The site on this bacterial thioredoxin domain-containing protein posed a mixed chemical problem. Formed mostly by loops, it placed acidic and basic side chains beside nonpolar ones, so a binder had to cover hydrophobic surface while replacing the water displaced from polar groups.

Target sequence: MQPIPVLAEAPRVGHLAPDFVLTTLDGREVRLSDYRGHVVFLNFWATWCGPCKVEMPAMERLYREYRRQGFAILAVSTDEEGAAVTRPFRDSLGLSFTIAHDPEMIAGRLYGVRTLPVTFLVNRDGVITHRIFGARDWGDAEARDGIQKLLRIR

Starting nanobody (VHH) sequence: QVQLVESGGGSVQAGGSLRLSCAASGYTLSTHRVAWFRQAPGKGDERVAVINLAEGYTNYADSVKGRFTISQDNAKNTVYLQMNSLKPEDTALYYCASITPSSSRSVEYNWGQGTQVTVSS

Computed backbone of the complex, before any changes:
């Protein structure tokens, strides 16, 4: 008997973020575990997701502000078309953070993704510290304070 | 309550055809993105087809292009997957998912339970 197709439960806050390997928009392979030493903003999204698009300008400003302090954004697209749709999307919004592709929902299933967008904040040791559902104004004082607190921890 | 129920699975010989159905209750599919996924033993899930009829959009995984067709009947609130030229590699649990707004700030996946397809050589 085949198992019933149920999304995996989301990884728990306080636990190690499950590792994965994906291909970026530029054709490189990335592993989440390669980001040890960085605070990682792990974002699941799709080009057809309106709320995902709404939050991305603020994500880009956040990235540009903190990237030199060890802040990384890994934006995992669930688009089945991959780069064919994410490249024009990136260009139209002027995004500079890393976009990776999960067209089979491998990482999406691993992270129990049920809504888009969803963001996992991962500290420098690879531990999930926050799970944020839905679009947010990432430029507001609360969001910036939260990121700064994570960055101060070495 | 939003529910998706798959049907139409079964056993078929290689080269055969099956049509799967994904019927929705508790909401209207007509403006929502709907996808078919499959899970084979010992393999990860694969999204095989997507439709959004309102946007005139369909897409297929390379593994099924030219053999599978996704369609939607709004009168029956149902999405179909027509599977032709079936191969043993197509053996899997097939399930559908739909995307609905959950708030002004998010969209949500709703998953079905799946229907088994077995293709014998």
């Amino acid at each position: 008997m085949q198992p019933i197709p149920v999304l995996a439960e989301a990884p728990r806050v306080g636990h190690l973020a499950p590792d994965f390997v994906l291909t970026t928009l530029d054709g490189r392979e990335v592993r989440l575990s390669d980001y040890r030493g960085h605070v990682v903003f792990l974002n699941f999204w799709a080009t057809w997701c309106g709320p995902c698009k709404v939050e991305m300008p603020a994500m880009e400003r956040l990235y540009r502000e903190y990237r030199r302090q060890g802040f990384a954004i890994l934006a995992v697209s669930t688009d089945e078309e991959g780069a064919a749709v994410t490249r024009p999307f990136r260009d139209s919004l002027g995004l500079s953070f890393t976009i990776a592709h999960d067209p089979e929902m491998i990482a999406g299933r691993l992270y129990g993704v049920r809504t888009l967008p969803v963001t996992f904040l991962v500290n420098r040791d690879g531990v999930i510290t926050h799970r944020i559902f839905g679009a947010r104004d990432w430029g507001d004082a609360e969001a910036r304070d939260g990121i700064q607190k994570l960055l101060r921890i070495r | 309550q939003v529910q998706l129920v798959e049907s139409g699975g079964g056993s078929v010989q290689a080269g055969g055809s099956l049509r799967l159905s994904c019927a929705a209750s508790g909401y209207t599919l007509s403006t929502h993105r709907v996808a078919w996924f499959r899970q084979a033993p010992g393999k990860g899930d694969e999204r095989v087809a997507v439709i959004n009829l309102a946007e005139g959009y369909t897409n297929y995984a390379d593994s099924v292009k030219g053999r599978f067709t996704i369609s939607q009947d709004n009168a029956k609130n149902t999405v179909y997957l027509q599977m032709n030229s079936l191969k043993p590699e197509d053996t899997a649990l097939y399930y559908c998912a739909s995307i609905t707004p959950s708030s002004s700030r998010s969209v949500e996946y709703n998953w079905g339970q799946g229907t088994q397809v077995t293709v014998s050589s």

Residues are numbered sequentially along each chain, without an antibody numbering scheme. All mutations were in the binder, and each mutant was made from and compared with the reference, the best design up to that point. All structures and binding effects were computed and would need to be confirmed by experiment.

## Mutant 1: S104P

Following S104P, the complex was predicted to be about equally stable. Binder Ser104, in CDR3, only grazed target Pro51, and proline did the same despite its more constrained backbone. The starting design remained the reference.

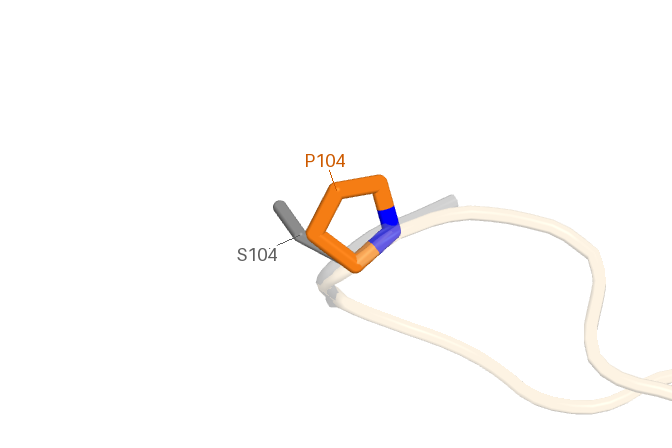
S104P, with the old side chain gray and the new one orange; target residues, blue in close-ups, are here too distant to be drawn. Only one of the repeated predictions is pictured each time, with dashes for its possible hydrogen bonds; the text follows the consensus of the predictions, so the two can differ.

## Mutant 2: Y57F

The Y57F variant showed essentially unchanged predicted binding and was not kept. Binder Tyr57, in CDR2, lay against target Glu81 and hydrogen-bonded to it. Phenylalanine preserved the packing without the bond, suggesting that the hydroxyl contributed little.

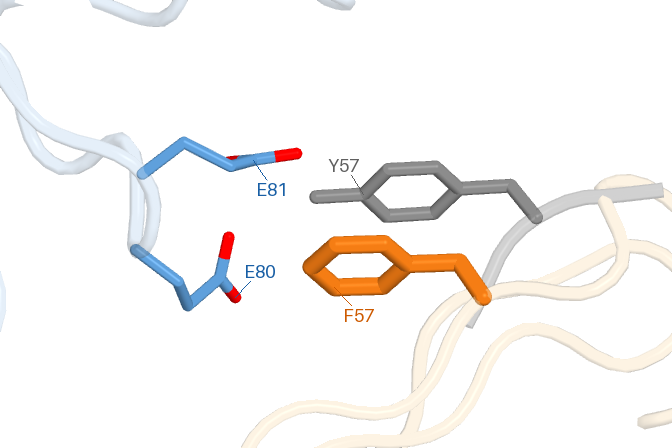
Y57F beside target Glu80 and Glu81.

## Mutant 3: S106Q+Y109G

After S106Q+Y109G, the binder was expected to show a loss in affinity, and the reference stood. In CDR3, binder Ser106 had only skimmed the target, whereas Tyr109 had rested against target Met105, Arg114 and Leu116 and formed a backbone hydrogen bond with Arg114. The mutant could not be placed reliably. Loss of the ring was a plausible cause, although the two mutations were not separated.

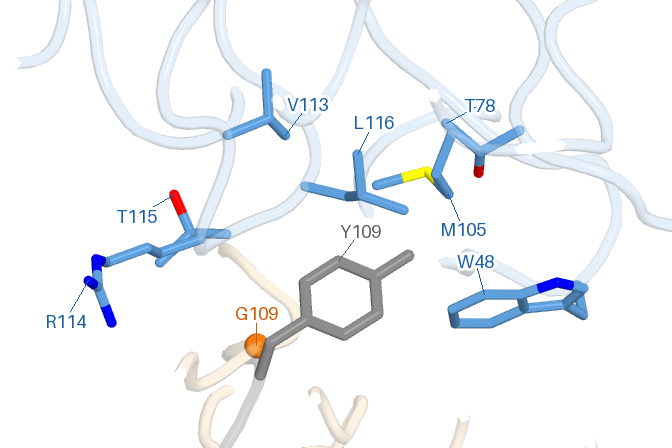
Y109G among target residues including Met105, Arg114 and Leu116.

## Mutant 4: R33Y+V107T

Modeling suggested that, upon R33Y+V107T, the binder lost affinity, so neither was retained. Binder Arg33, in CDR1, had contacted target Trp48 and formed a salt bridge with target Glu80. Binder Val107, in CDR3, had met target Leu116 through packing and a backbone hydrogen bond. The new binding geometry was uncertain; either removing the charge or adding a hydroxyl beside leucine could have been responsible.

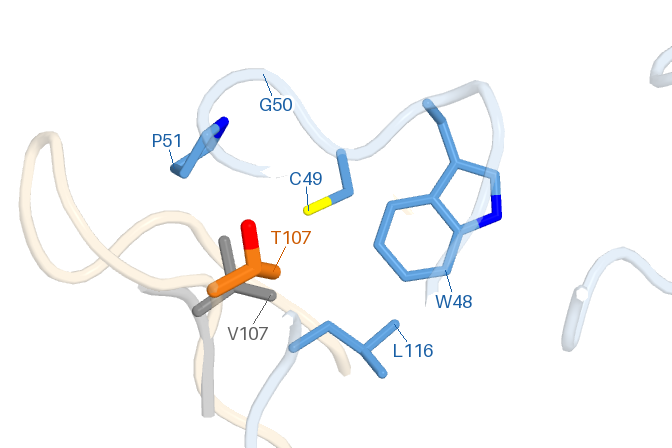
V107T near target Trp48, Pro51 and Leu116.

## Mutant 5: S104L

After S104L, the computed affinity was about the same, leaving the reference unchanged. Leucine, like serine and proline, scarcely reached target Pro51, so this CDR3 position appeared to be peripheral.

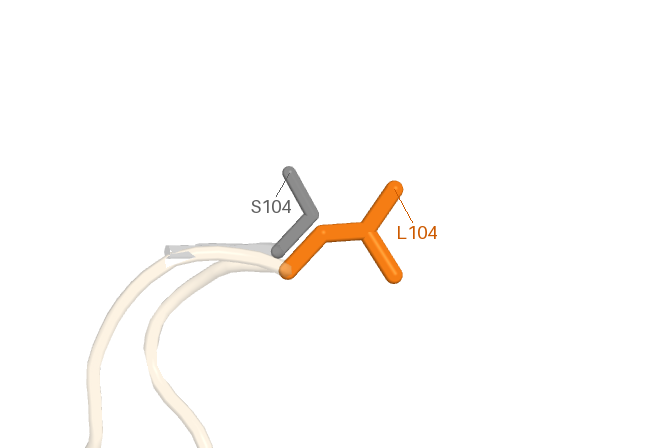
S104L, with no target residue near enough to be drawn.

## Mutant 6: N59D

Following N59D, the complex was predicted to be less stable, and the mutation was dropped. Binder Asn59, in CDR2, had sat against target Glu80. No dependable arrangement emerged for the mutant, but aspartate has nearly the same shape as asparagine, making repulsion between carboxylates a likely explanation.

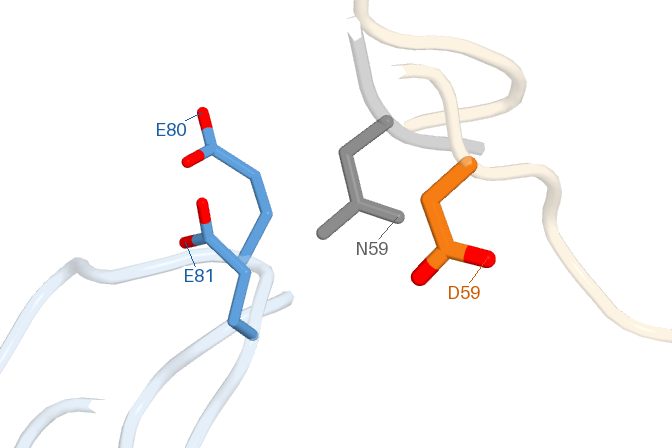
N59D beside target Glu80 and Glu81.

## Mutant 7: R105E

The R105E variant showed much better predicted binding and became the reference. Binder Arg105, in CDR3, had packed against target Ala135 and hydrogen-bonded to its backbone. Glutamate kept only the bond between the two main chains. These contacts did not explain the gain.

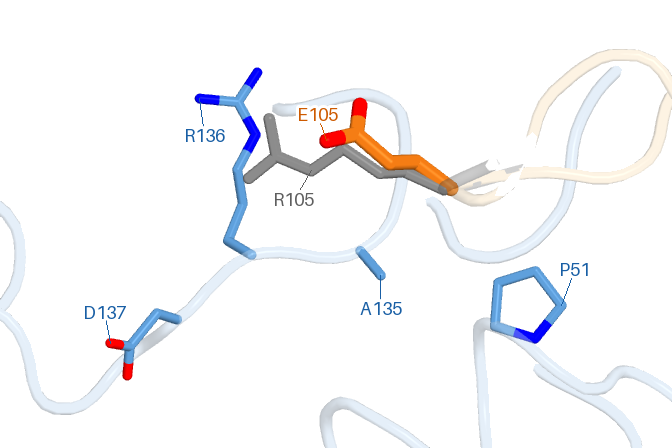
R105E with target Pro51, Ala135, Arg136 and Asp137.

## Mutant 8: Y109F

After Y109F, the binder was expected to show a large loss in affinity, so tyrosine was kept. Phenylalanine could in principle have preserved the packing against target Met105, Arg114 and Leu116, yet the mutant had no well-defined bound position. This implicated the hydroxyl, although no specific partner for it had been identified.

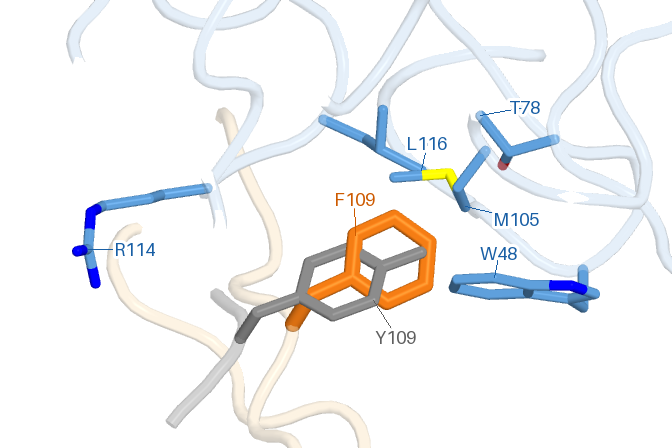
Y109F with target Trp48, Thr78, Met105, Arg114 and Leu116.

## Mutant 9: P101E+E105K

Modeling suggested that, upon P101E+E105K, the binder lost affinity, and the pair was set aside. Position 101, in CDR3, made no persistent target contact as either residue, and binder Lys105 kept the backbone bond to target Ala135. Elsewhere, binder Arg33 gained a salt bridge to target Glu81, while binder Asn59 lost its packing against target Glu80. Neither mutation could be blamed individually.

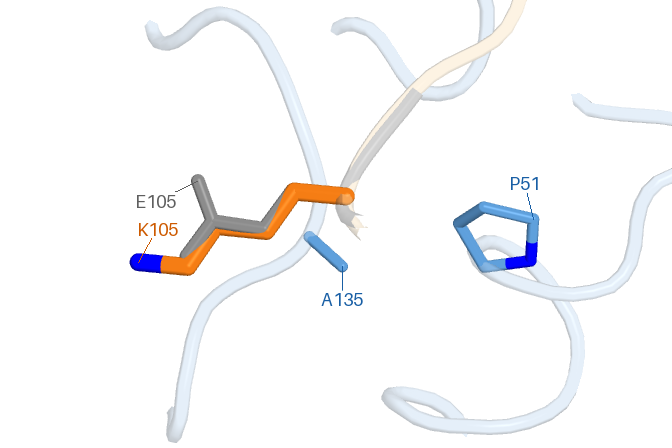
E105K near target Pro51 and Ala135.

## Mutant 10: E105K+Y109F

After E105K+Y109F, the computed affinity was much lower, and the R105E design remained the reference. The model was too uncertain to show whether the bond to target Ala135 or the packing around binder position 109 survived. The loss resembled that from Y109F alone and therefore revealed little about lysine.

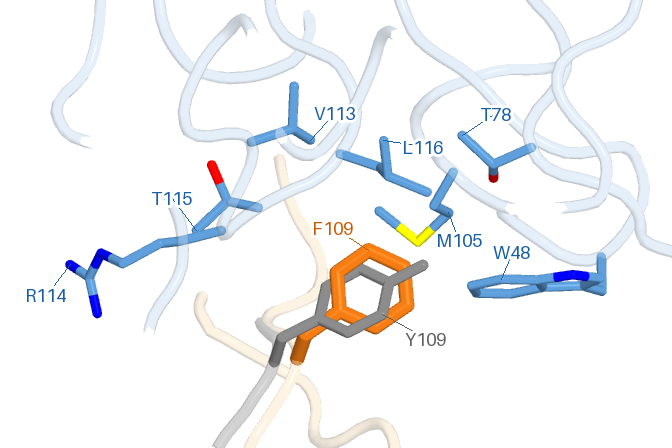
Y109F among target residues including Met105, Arg114 and Leu116.

## Mutant 11: Y57K+E105K

Following Y57K+E105K, the complex was predicted to be much more stable, and both mutations entered the reference. Binder Tyr57 had by now merely rested against target Glu81, whereas Lys57 formed a salt bridge with it. Binder Lys105 retained the backbone bond to target Ala135 and added packing there. Charge pairing with the acidic loop offered a reasonable explanation, but Y57K was not examined alone.

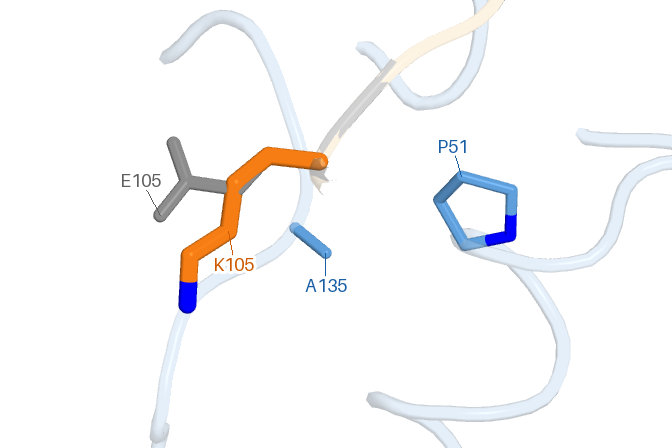
E105K beside target Pro51 and Ala135.

## Mutant 12: Y109R

The Y109R variant showed far poorer predicted binding and was discarded. Arginine kept the contact with target Met105 and the backbone bond to target Arg114, but no longer packed against Arg114, perhaps because both were positive. Binder Arg33 and Arg47 gained salt bridges to target Glu81 and Glu80, respectively, while framework contacts with target Val6, Glu104 and Met105 disappeared. The added ion pairs apparently could not compensate.

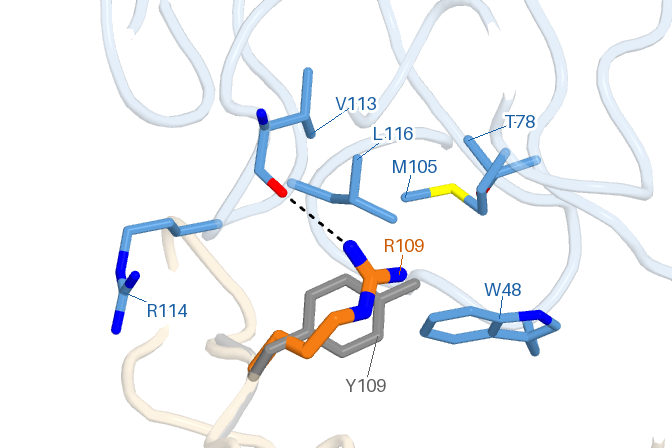
Y109R near target Met105, Arg114 and Leu116.

## Mutant 13: P101E+V107F

After P101E+V107F, the binder was expected to show a gain in affinity, and both mutations were carried forward. Binder Phe107 kept the backbone bond to target Leu116 but packed against target Trp48, Cys49 and Pro51 instead of that leucine. Binder Glu101 had no lasting contact, and binder Leu93 and Lys105 lost packing against target Pro5 and Ala135, respectively. Covering the nonpolar patch may have helped, although its effect was not isolated.

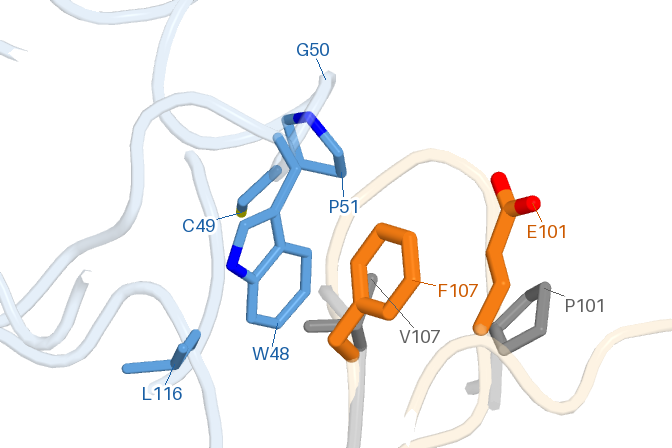
P101E+V107F with target Trp48, Cys49, Pro51 and Leu116.

## Mutant 14: S106H+Y109E

Modeling suggested that, upon S106H+Y109E, the binder lost much of its affinity, and neither was adopted. No trustworthy bound structure was obtained. Histidine enlarged a side chain that had only brushed the target, while glutamate put a charge where the tyrosine ring had met target Met105, Arg114 and Leu116. The outcome was consistent with the other Tyr109 replacements, though histidine may have contributed.

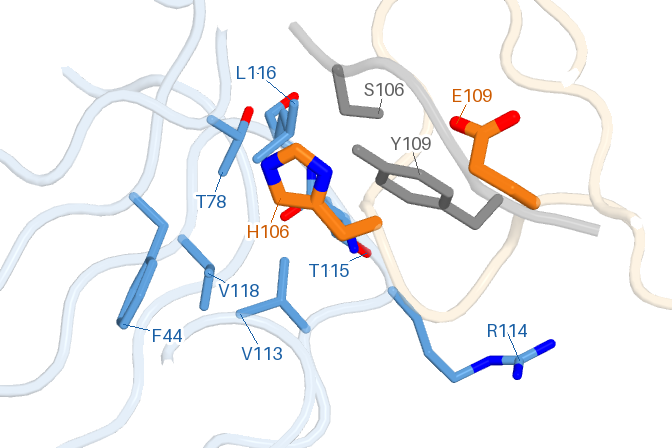
S106H+Y109E laid onto the earlier design's pose, near target Arg114, Thr115 and Leu116.

## Mutant 15: F107L

After F107L, the computed affinity was about the same, and phenylalanine stayed. Leucine reproduced both the packing against target Trp48, Cys49 and Pro51 and the backbone bond to target Leu116. Nonpolar bulk thus seemed sufficient without an aromatic ring.

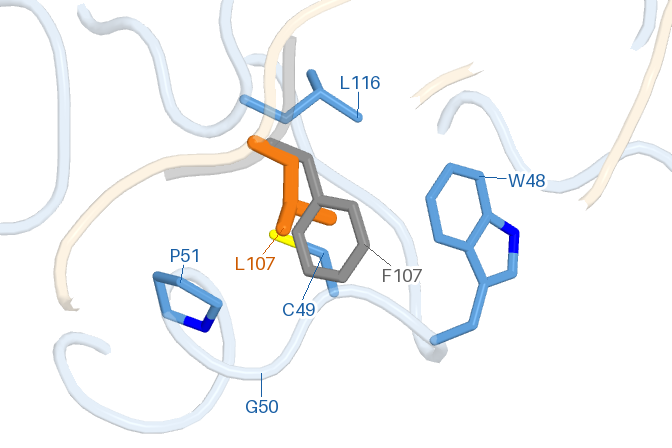
F107L with target Trp48, Cys49, Pro51 and Leu116.

## Mutant 16: V50H+E108N

Following V50H+E108N, the complex was predicted to be far less stable, and the reference was retained. Binder Val50, in CDR2, had abutted target Glu80, while binder Glu108, in CDR3, had packed against and hydrogen-bonded to target Thr115. The mutant's placement was unresolved, leaving crowding by histidine and disruption of the threonine contact as possible causes.

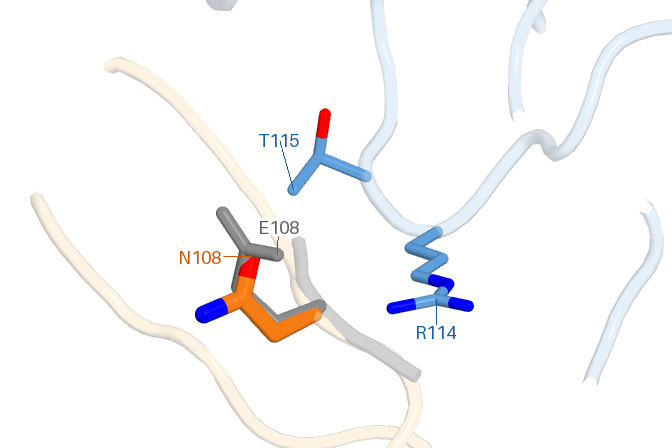
E108N beside target Arg114 and Thr115.

## Mutant 17: K105R+E108S

The K105R+E108S variant showed essentially unchanged predicted binding and was not kept. Binder Arg105 added packing and a further hydrogen bond at target Ala135, whereas binder Ser108 lost the bond to target Thr115 and only lightly touched it and Arg114. The framework gained contacts with target Pro5 and Val6 and lost its contact with Pro3. Either the Glu108 bond was dispensable or the changes offset each other.

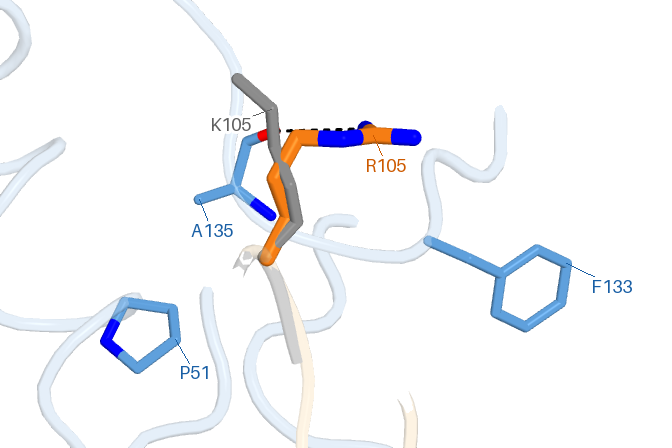
K105R with target Pro51, Phe133 and Ala135.

## Final design and target preferences

The best design was mutant 13, which carried Y57K+P101E+R105K+V107F relative to the start and was predicted to bind far better, with a confidently modeled interface.

Final sequence: QVQLVESGGGSVQAGGSLRLSCAASGYTLSTHRVAWFRQAPGKGDERVAVINLAEGKTNYADSVKGRFTISQDNAKNTVYLQMNSLKPEDTALYYCASITESSSKSFEYNWGQGTQVTVSS

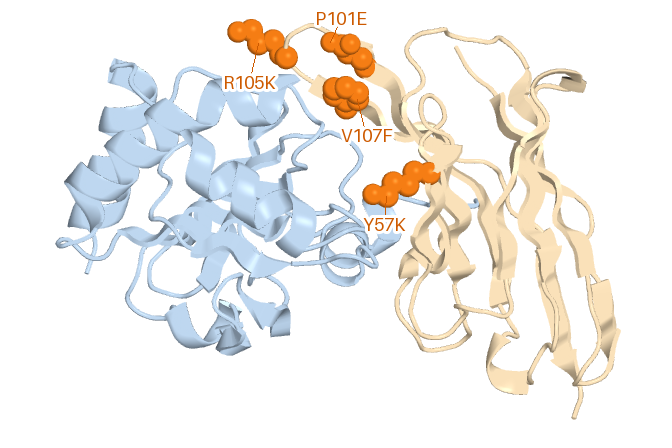
The final complex, with the target pale blue, the binder pale orange and side chains that differ from the start as orange spheres.

The predictions favored a CDR3 whose backbone at positions 105, 107 and 109 hydrogen-bonded to target Ala135, Leu116 and Arg114, respectively. Tyrosine at binder position 109 was the clearest side-chain preference. Phenylalanine or leucine at 107 suited the patch around target Trp48. Binder position 104 was tolerant, and the preferred charge at 105 appeared to depend on accompanying mutations.

Opposite target Glu80 and Glu81, the predictions favored positive side chains at binder positions 33 and 57, alongside neutral Asn59 and compact Val50, although the evidence for 33, 50 and 57 came from paired mutations. They argued most directly against placing an acid at binder position 59 or replacing Tyr109, even with phenylalanine.